The target was a YciI family protein from Brucellaceae.

Target sequence: MIAFRFAVSDPRRTRARAQLHDAHKKHIADAPFEVLMSGPAFQEGSDATTAALLIANVATLAELDSFNLTDPYVKSGVYIKTWILEWKNSEILRII

Starting antibody Fv, numbered sequentially along each chain: VH: EVQLVESGGGLIQPGGSLRLSCAASGFTFSDYDMSWVRQAPGKGLEWVSVIYDEGSTYYADSVKGRFTISRDNSKNTLYLQMSSLRAEDTAVYYCARYFKIGADYWGQGTMVTVSS VL: DIQMTQSPFTLSASVGDRVTITCRASQSIFILLNWYQQKPGKAPKLLIYAADDLHSGVPSRFSGSESGTDFTLTISSLQPEDFATYYCQQGVSHEATFGQGTKVEIK

Computed backbone of the complex, before any changes:
């Protein structure tokens, strides 16, 4: 199934985010499932990361939840709140 | 059990100096951001200062240049060095631990009275 | 500078009433808002984290919601222990400013 983790970032923890960046990227690279996309999200006009989205092909939502609970950014509080939902494509989009 | 115990409050004359301490226990102190929040008698909460787990510090404009926040992780202690004290600094001073963006544990406060 | 404006400043209510308190941010803060409860002579307690997450041990009669820059704390059925002052706080800037407070009093 395709699922996503949406994470809200602490905008004040830029130093902690930078210090843990390599550990966070390794955690994504070591995921026990296929990560399709991952990246930061921003409010319009903001230089500070507001959120992050990870999209993955997982067997169950519990698999993504376990991955999320051990994410260095979740454990450290760089991510303050996360949502995990299955995403079902109702429209097939043209890929370029 | 998470505990925060403030001390060092008292009566001081305007222009004086005072150092507040907050003894922390029941958690890994070095992993958490710590803050001072004050409350004047009969008034609301006013954020004073924060020190992040990595050591960076920020202050309210009303105290900037007069107050210094610091921490000693080997003693599990947060400090607030106050100087050039004014009558408007009269308040209960709370020590608070941040859980991410929210202050989830607070001390019971220490009273600072600035009066002649 | 992010300013937090609470309303009302004082609210009189009876046990069992539904109580609504509003906090408005002077600019967008996304969901980065907390609610605290403070009883006379006591330290504040965290009630709600990141707009709508109940802190551990907080009764389910408390809830939070947001619409744009307006944030609402709701107590679905007021209990005797809920007569207190409530504060919002933004978590976006290093200056973690509080609202002025809303005192909930017995009618």
């Amino acid at each position: 199934m395709i699922a996503f983790r949406f994470a809200v970032s602490d905008p004040r923890r830029t130093r902690a985010r930078a210090q843990l960046h390599d550990a966070h990227k390794k955690h994504i690279a070591d995921a026990p499932f296929e990560v399709l996309m991952s990246g930061p999200a921003f409010q319009e006009g903001s230089d500070a990361t507001t959120a992050a989205l990870l999209i993955a092909n997982v067997a169950t939502l519990a698999e993504l939840d376990s991955f999320n609970l051990t994410d260095p950014y979740v454990k450290s509080g760089v991510y303050i709140k996360t949502w995990i939902l299955e995403w079902k494509n109702s429209e097939i989009l043209r890929i370029i | 059990e998470v505990q925060l115990v403030e001390s060092g409050g008292g009566l001081i004359q305007p222009g004086g100096s005072l150092r507040l301490s907050c003894a922390a226990s029941g958690f890994t102190f070095s992993d958490y951001d710590m803050s001072w929040v004050r409350q004047a008698p009969g008034k609301g909460l006013e954020w004073v200062s924060v020190i992040y787990d990595e050591g960076s510090t920020y202050y309210a404009d009303s105290v900037k240049g007069r107050f210094t926040i610091s921490r000693d992780n080997s003693k599990n202690t947060l400090y607030l060095q106050m100087s050039s004290l004014r009558a408007e600094d009269t308040a209960v001073y709370y020590c608070a631990r941040y859980f991410k963006i929210g202050a989830d544990y607070w001390g019971q406060g220490t009273m600072v009275t600035v009066s002649s | 500078d992010i300013q937090m404006t609470q309303s009302p400043f004082t609210l009189s209510a009876s046990v069992g009433d539904r109580v609504t308190i509003t906090c408005r941010a002077s600019q967008s803060i996304f969901i980065l808002l907390n609610w605290y409860q403070q009883k006379p002579g006591k330290a504040p307690k965290l009630l709600i984290y990141a707009a709508d997450d109940l802190h551990s041990g907080v009764p389910s009669r408390f809830s939070g919601s947001e619409s744009g820059t307006d944030f609402t704390l709701t107590i679905s059925s007021l209990q005797p222990e809920d007569f207190a002052t409530y504060y919002c706080q933004q978590g976006v800037s290093h200056e973690a400013t509080f609202g002025q407070g809303t005192k909930v009093e017995i009618k």

All structures and binding changes described here were computational predictions, and none was checked by experiment.

## Trial 1: light I31N and L32I

Light I31N and L32I changed adjacent CDR-L1 residues. Ile31 had rested against target Val8, and Leu32 against target Pro11 and Ile80. Predicted affinity decreased sharply relative to the starting design, which remained the reference. The variant could not be placed reliably on the target, so its contacts were unknown. A polar residue at 31 or altered branching at 32 may have spoiled the fit to this nonpolar patch.

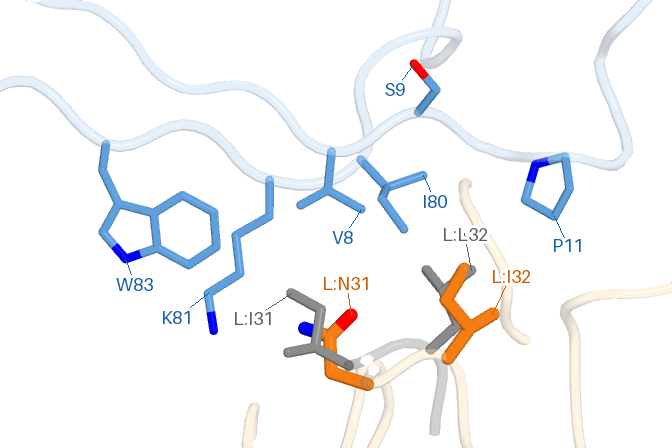
Light I31N and L32I near target Val8, Pro11 and Ile80, with old side chains in gray, new ones in orange and target residues in blue. Dashes in these pictures mark polar contacts in a single prediction; the description keeps to bonds found in a majority of the models.

## Trial 2: heavy D53N

Heavy D53N removed the charge from a CDR-H2 aspartate that formed a salt bridge with target Arg13. The mutation was predicted to be harmless but no improvement, and was not kept. Asn53 only grazed Arg13, suggesting that this salt bridge contributed little, perhaps because heavy Asp33 also paired with that arginine.

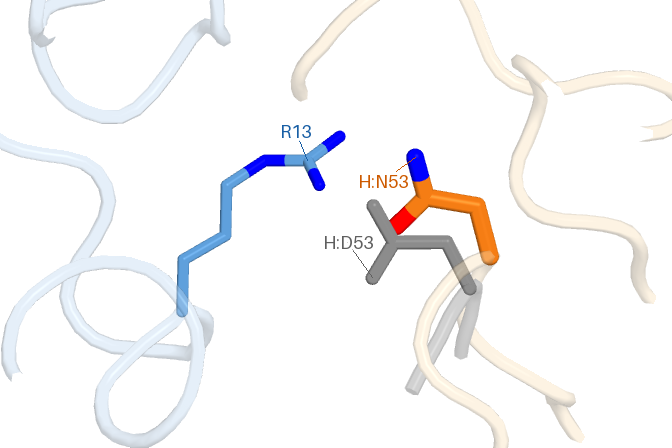
Heavy D53N beside target Arg13.

## Trial 3: heavy D33S

Heavy D33S replaced the CDR-H1 salt-bridge partner of target Arg13. The variant underperformed the reference in silico and was dropped. Ser33 packed against target Arg12 and hydrogen-bonded to its backbone, and the pose shifted. Heavy Asp53 reached target Arg15 but lost its own salt bridge to Arg13, while heavy Lys100 lost its hydrogen bond to the target Ile80 backbone. Asp33 therefore seemed to help hold the binder in position.

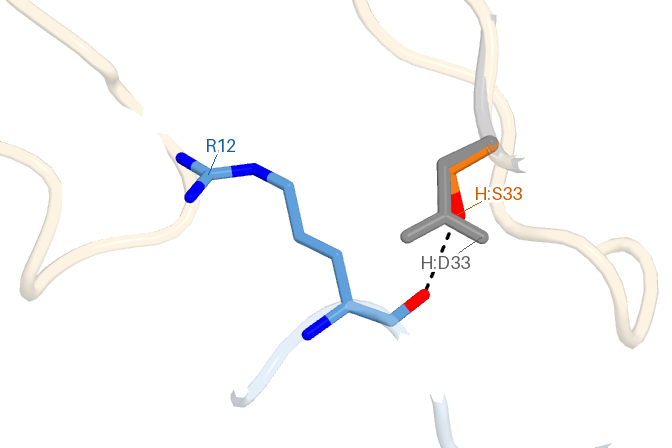
Heavy D33S near target Arg12, with the old binder laid onto the new pose.

## Trial 4: heavy S56R and light L32Y

Heavy S56R lengthened a CDR-H2 residue with no lasting target contact, and light L32Y replaced the leucine lying against target Pro11 and Ile80. The pair was predicted to stabilize the complex and became the reference.

Tyr32 kept the leucine's contacts, reached target Val8 and hydrogen-bonded to the target Ser9 backbone. Arg56 bonded to the target Arg12 backbone and lay against target Arg15 despite their like charges. Tyrosine plausibly suited a nonpolar patch edged by exposed backbone, though the trial did not separate the two mutations.

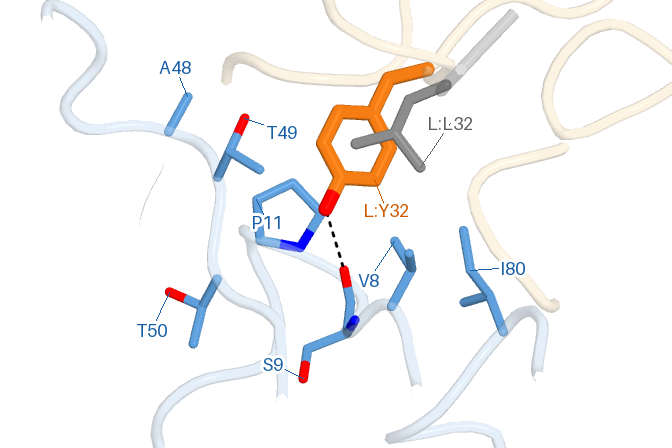
Light L32Y among target Val8, Ser9, Pro11 and Ile80.

## Trial 5: heavy D53L and light V92S

Heavy D53L replaced an aspartate paired with target Arg13, and light V92S replaced a CDR-L3 valine resting on target Pro11. Predicted affinity was essentially unchanged, and the reference stood. Leu53 only brushed target Arg13 and Gln19, as Ser92 did target Pro11 and Arg12. Unless opposing effects cancelled, neither original contact mattered much.

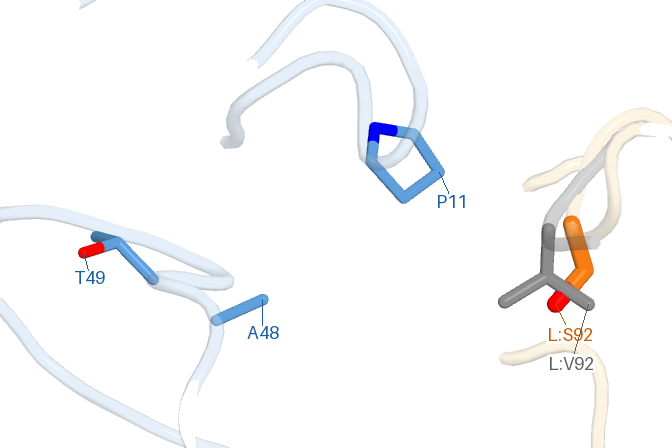
Light V92S near target Pro11, Ala48 and Thr49.

## Trial 6: light Y32N and G91S

Light Y32N shortened the tyrosine spanning target Val8, Ser9, Pro11 and Ile80. Light G91S added a side chain where the CDR-L3 backbone hydrogen-bonded to target Arg12. By the model, this variant was less likely to bind, and it was set aside. Ser91 preserved the backbone bond, but Asn32 reached only Pro11. Reduced coverage of the nonpolar patch was a likely cause, although a cost from Ser91 could not be excluded.

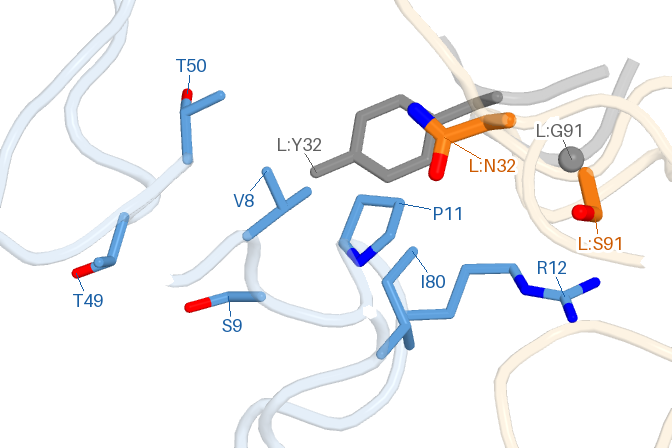
Light Y32N and G91S with target Val8, Ser9, Pro11, Arg12 and Ile80.

## Trial 7: light G91F

Light G91F placed an aromatic ring on the glycine whose backbone bonded to target Arg12. It was predicted to be harmful and was not retained. Phe91 packed against Arg12, but the backbone bonds from light residues 91 and 93 to that arginine disappeared, as did packing by light His94. The ring probably crowded a site that depended on close backbone approach.

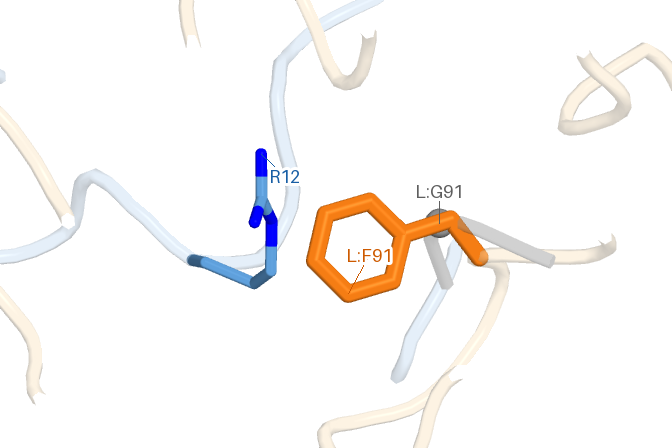
Light G91F beside target Arg12.

## Trial 8: light I31Y and Y49R

Light I31Y enlarged a residue touching target Val8, and light Y49R replaced a framework tyrosine in marginal contact with target Ile80. The variant performed about as well as the reference in silico, and neither mutation was kept. Tyr31 lay against target Lys81 and Trp83 instead of Val8, while Arg49 found no consistent partner. One packing arrangement apparently substituted for another, and position 49 seemed peripheral.

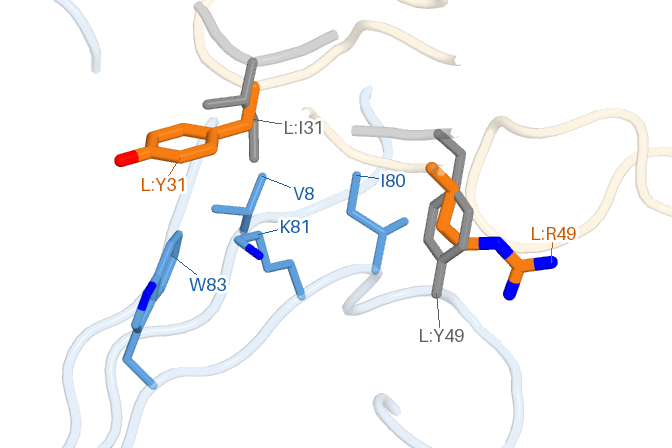
Light I31Y and Y49R with target Val8, Ile80, Lys81 and Trp83.

## Trial 9: light A50P and H94S

Light A50P altered a CDR-L2 alanine that skimmed target Ile80 and Lys81, while light H94S removed a ring lying against target Arg12. Together they were predicted to destabilize the complex, so the reference stayed. Pro50 packed against Ile80, but Ser94 made no persistent contact. Lost packing around Arg12, backbone strain from proline, or both could have been responsible.

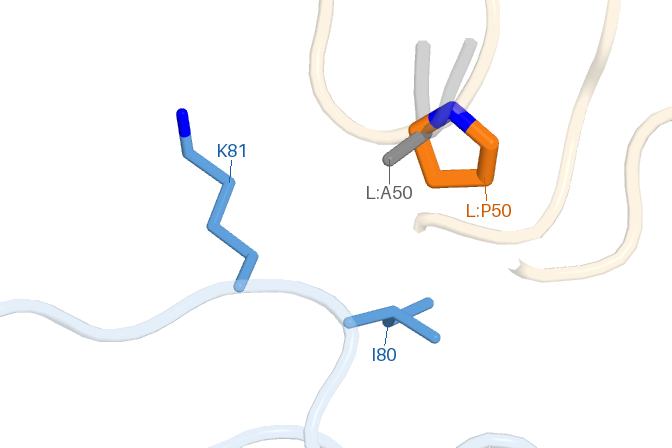
Light A50P near target Ile80 and Lys81.

## Trial 10: light F30L

Light F30L replaced a CDR-L1 phenylalanine that contacted target Val8 and Gln43 in the reference. Predicted affinity decreased, and Phe30 was retained. Leu30 still met Gln43 but no longer reached Val8. Hydrophobicity alone appeared insufficient here, with the ring's greater reach probably needed to cover the target strand.

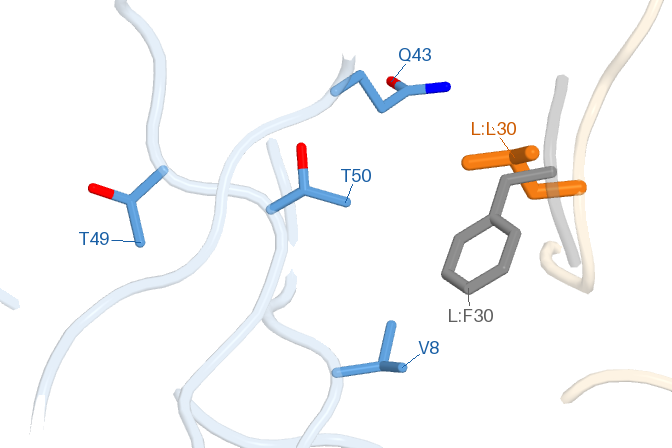
Light F30L with target Val8, Gln43 and Thr50.

## Trial 11: heavy I101N and light V92S

Heavy I101N put a polar side chain in CDR-H3, where isoleucine had packed against target Asp10 and Ile80. Light V92S again replaced the valine on target Pro11. This combination strongly outperformed the reference in silico and took its place.

Asn101 preserved the packing and added a hydrogen bond to Asp10, while its backbone bonded to target Arg12. Ser92 made only glancing contacts. An amide likely suited the charged Asp10 better than a hydrocarbon did. The neutral result of trial 5 also pointed toward Asn101, but neither mutation was tested alone.

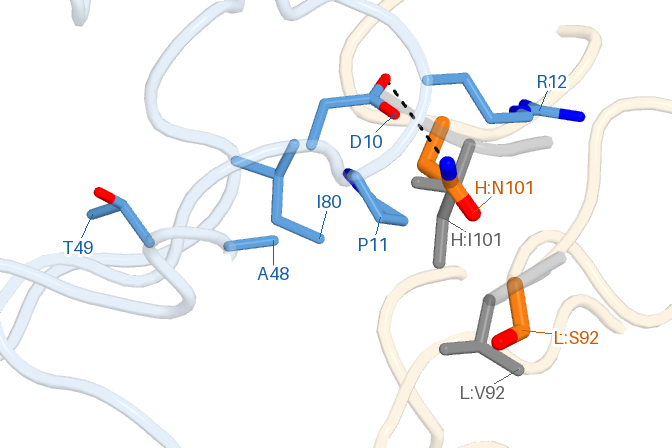
Heavy I101N and light V92S with target Asp10, Pro11, Arg12 and Ile80.

## Trial 12: heavy R56L

Heavy R56L replaced the arginine that bonded to the target Arg12 backbone and lay alongside target Arg15. The model found the variant about equally likely to bind, and Arg56 stayed. Leu56 kept the packing on Arg15 without the hydrogen bond. Relief of charge repulsion may have offset the lost bond, or both may have been minor.

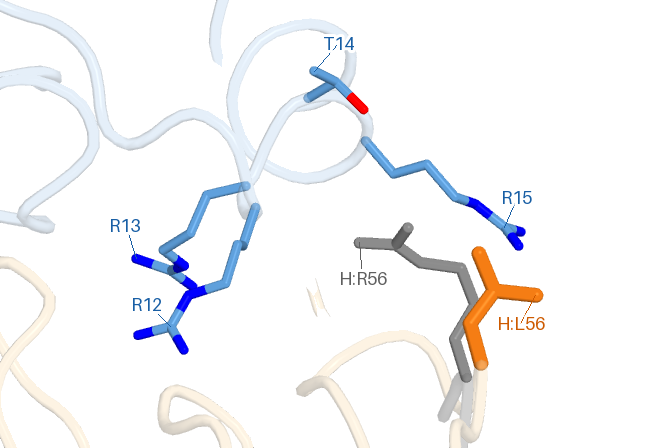
Heavy R56L near target Arg12 and Arg15.

## Trial 13: heavy D53N

Heavy D53N was repeated on the current reference, where Asp53 still formed a salt bridge with target Arg13. This time it was predicted to be helpful and was carried forward. Asn53 hydrogen-bonded to target Gln19, a contact absent in trial 2. The intervening mutations may have positioned the loop so that the amide could find this partner, making its value depend on the surrounding sequence.

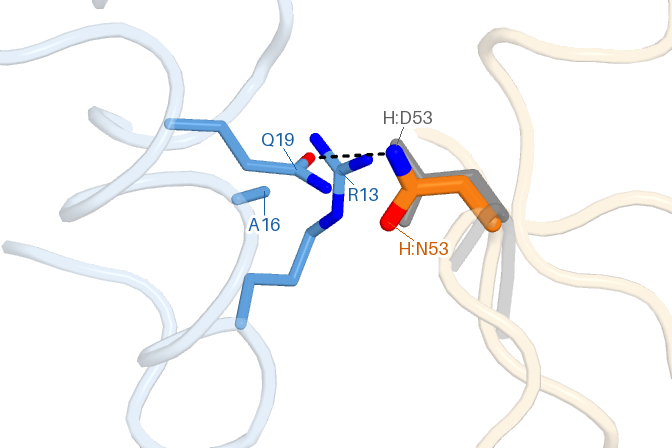
Heavy D53N with target Arg13, Ala16 and Gln19.

## Trial 14: heavy D33E and light Y32E

Heavy D33E lengthened the acid paired with target Arg13, and light Y32E replaced the tyrosine contacting target Val8, Ser9, Pro11 and Ile80. The variant was far less likely to bind, by the model, and was discarded. No dependable binding arrangement emerged to explain why. A carboxylate on the nonpolar patch would be costly to bury, and the longer acid at 33 might have distorted the salt bridge.

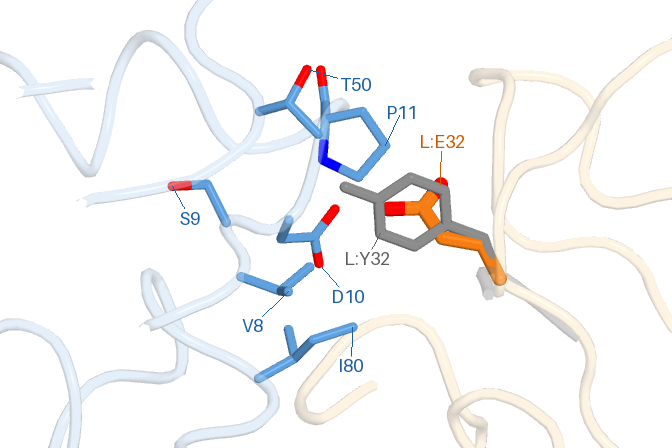
Light Y32E near target Val8, Pro11 and Ile80, with the variant laid onto the earlier design's pose.

## Trial 15: heavy Y52W and E54D

In CDR-H2, heavy Y52W enlarged the ring on target Arg12, and heavy E54D shortened the acid against target Arg15. Predicted affinity fell steeply, leaving the reference in place. Both new residues kept those partners, but hydrogen bonds from heavy Asn53 to target Gln19 and from heavy Arg56 to the target Arg12 backbone were lost. The size changes may have displaced the loop, though their shares of the loss were unresolved.

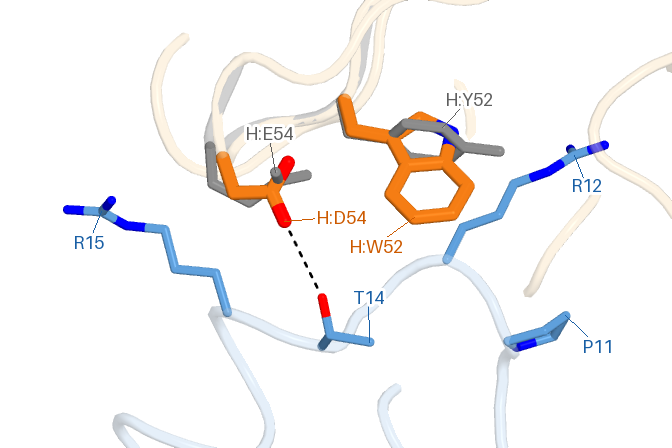
Heavy Y52W and E54D near target Arg12 and Arg15, with the old binder laid onto the new pose.

## Trial 16: heavy D33S and N53Q

Heavy D33S removed the acid paired with target Arg13, while heavy N53Q extended the amide bonded to target Gln19. The pair was predicted to destabilize the complex severely and was rejected. Ser33 merely brushed target Arg12, and Gln53 turned to target Thr14, Arg15 and the Arg12 backbone. Heavy Asp31 gained a salt bridge to Arg15. As in trial 3, new contacts apparently could not replace Asp33, although losing the Gln19 bond may also have mattered.

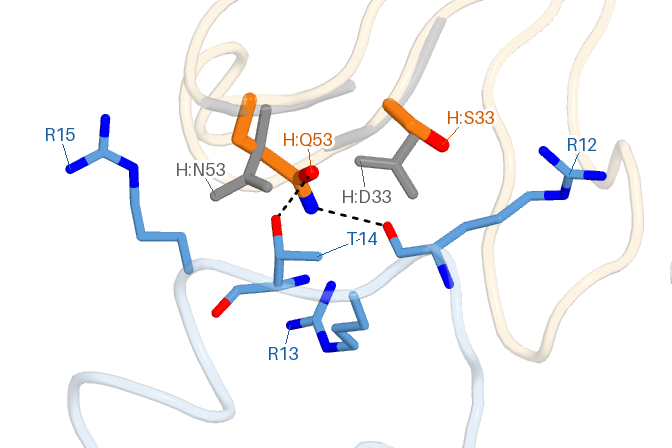
Heavy D33S and N53Q near target Arg12 through Arg15, with the old binder laid onto the new pose.

## Trial 17: heavy D33G and Y98D

Heavy D33G removed the side chain paired with target Arg13, and heavy Y98D put an acid in place of a CDR-H3 ring resting on target Arg12. The variant underperformed by a wide margin in silico and was not kept. Asp98 formed salt bridges with both arginines, but Gly33 scarcely reached Arg13, and heavy Asp31, Asn53 and Asn101 lost hydrogen bonds to the target. Nearby negative charge seemed unable to substitute for the original arrangement of acid and ring.

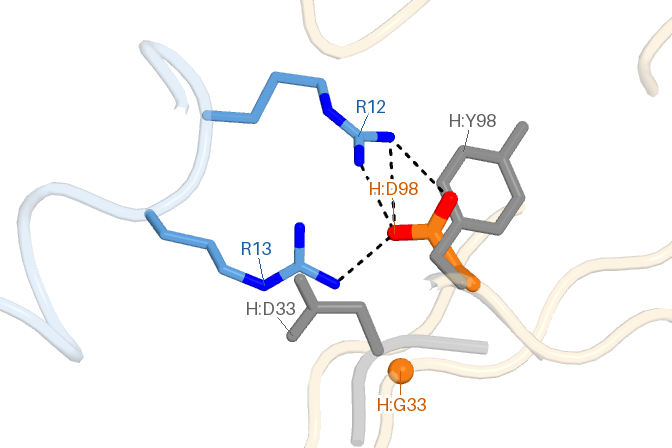
Heavy D33G and Y98D with target Arg12 and Arg13.

## Final design

The best design was the reference from trial 13, carrying heavy D53N, S56R and I101N with light L32Y and V92S. Its predicted affinity was far higher than that of the starting design, and its interface was modelled with confidence.

Final sequence: VH: EVQLVESGGGLIQPGGSLRLSCAASGFTFSDYDMSWVRQAPGKGLEWVSVIYNEGRTYYADSVKGRFTISRDNSKNTLYLQMSSLRAEDTAVYYCARYFKNGADYWGQGTMVTVSS VL: DIQMTQSPFTLSASVGDRVTITCRASQSIFIYLNWYQQKPGKAPKLLIYAADDLHSGVPSRFSGSESGTDFTLTISSLQPEDFATYYCQQGSSHEATFGQGTKVEIK

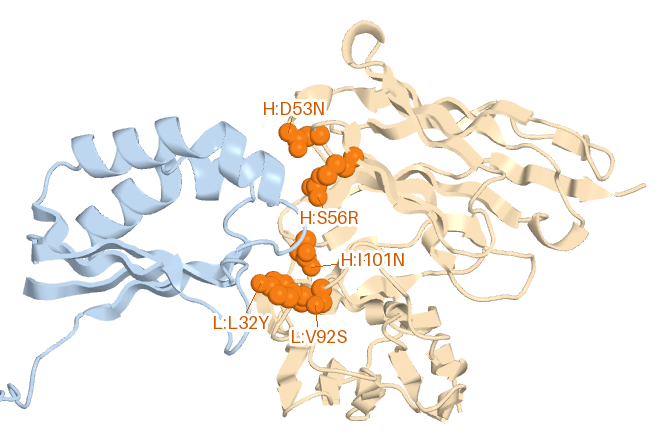
The whole final complex, with the target in pale blue, the binder in pale orange and side chains that differ from the start as orange spheres.

## What the predictions favored

Around the target loop from Asp10 to Arg13, the predictions favored precisely placed polar groups: aspartate at heavy 33 for Arg13, and asparagine at heavy 101, introduced alongside light Ser92, for Asp10. Target Arg12 was best accommodated by the rings of heavy Tyr52, heavy Tyr98 and light His94, with glycine at light 91 leaving room for backbone bonding. Asparagine at heavy 53 helped in the background where it reached target Gln19.

On the target's nonpolar patch of Val8, Pro11 and Ile80, the model preferred aromatics, namely light Phe30 and Tyr32. Light Asp52 and Asp53 paired with nearby target Lys81, although they were never varied. Heavy 56 accepted either arginine or leucine.

The predictions argued against replacing heavy Asp33, adding bulk at light 91 or shrinking light Phe30. Paired mutations also cautioned against asparagine or glutamate on the nonpolar patch, and against resizing or removing the rings around target Arg12. New contacts, even salt bridges, were generally not favored when they came at the expense of the network holding target Arg12 and Arg13.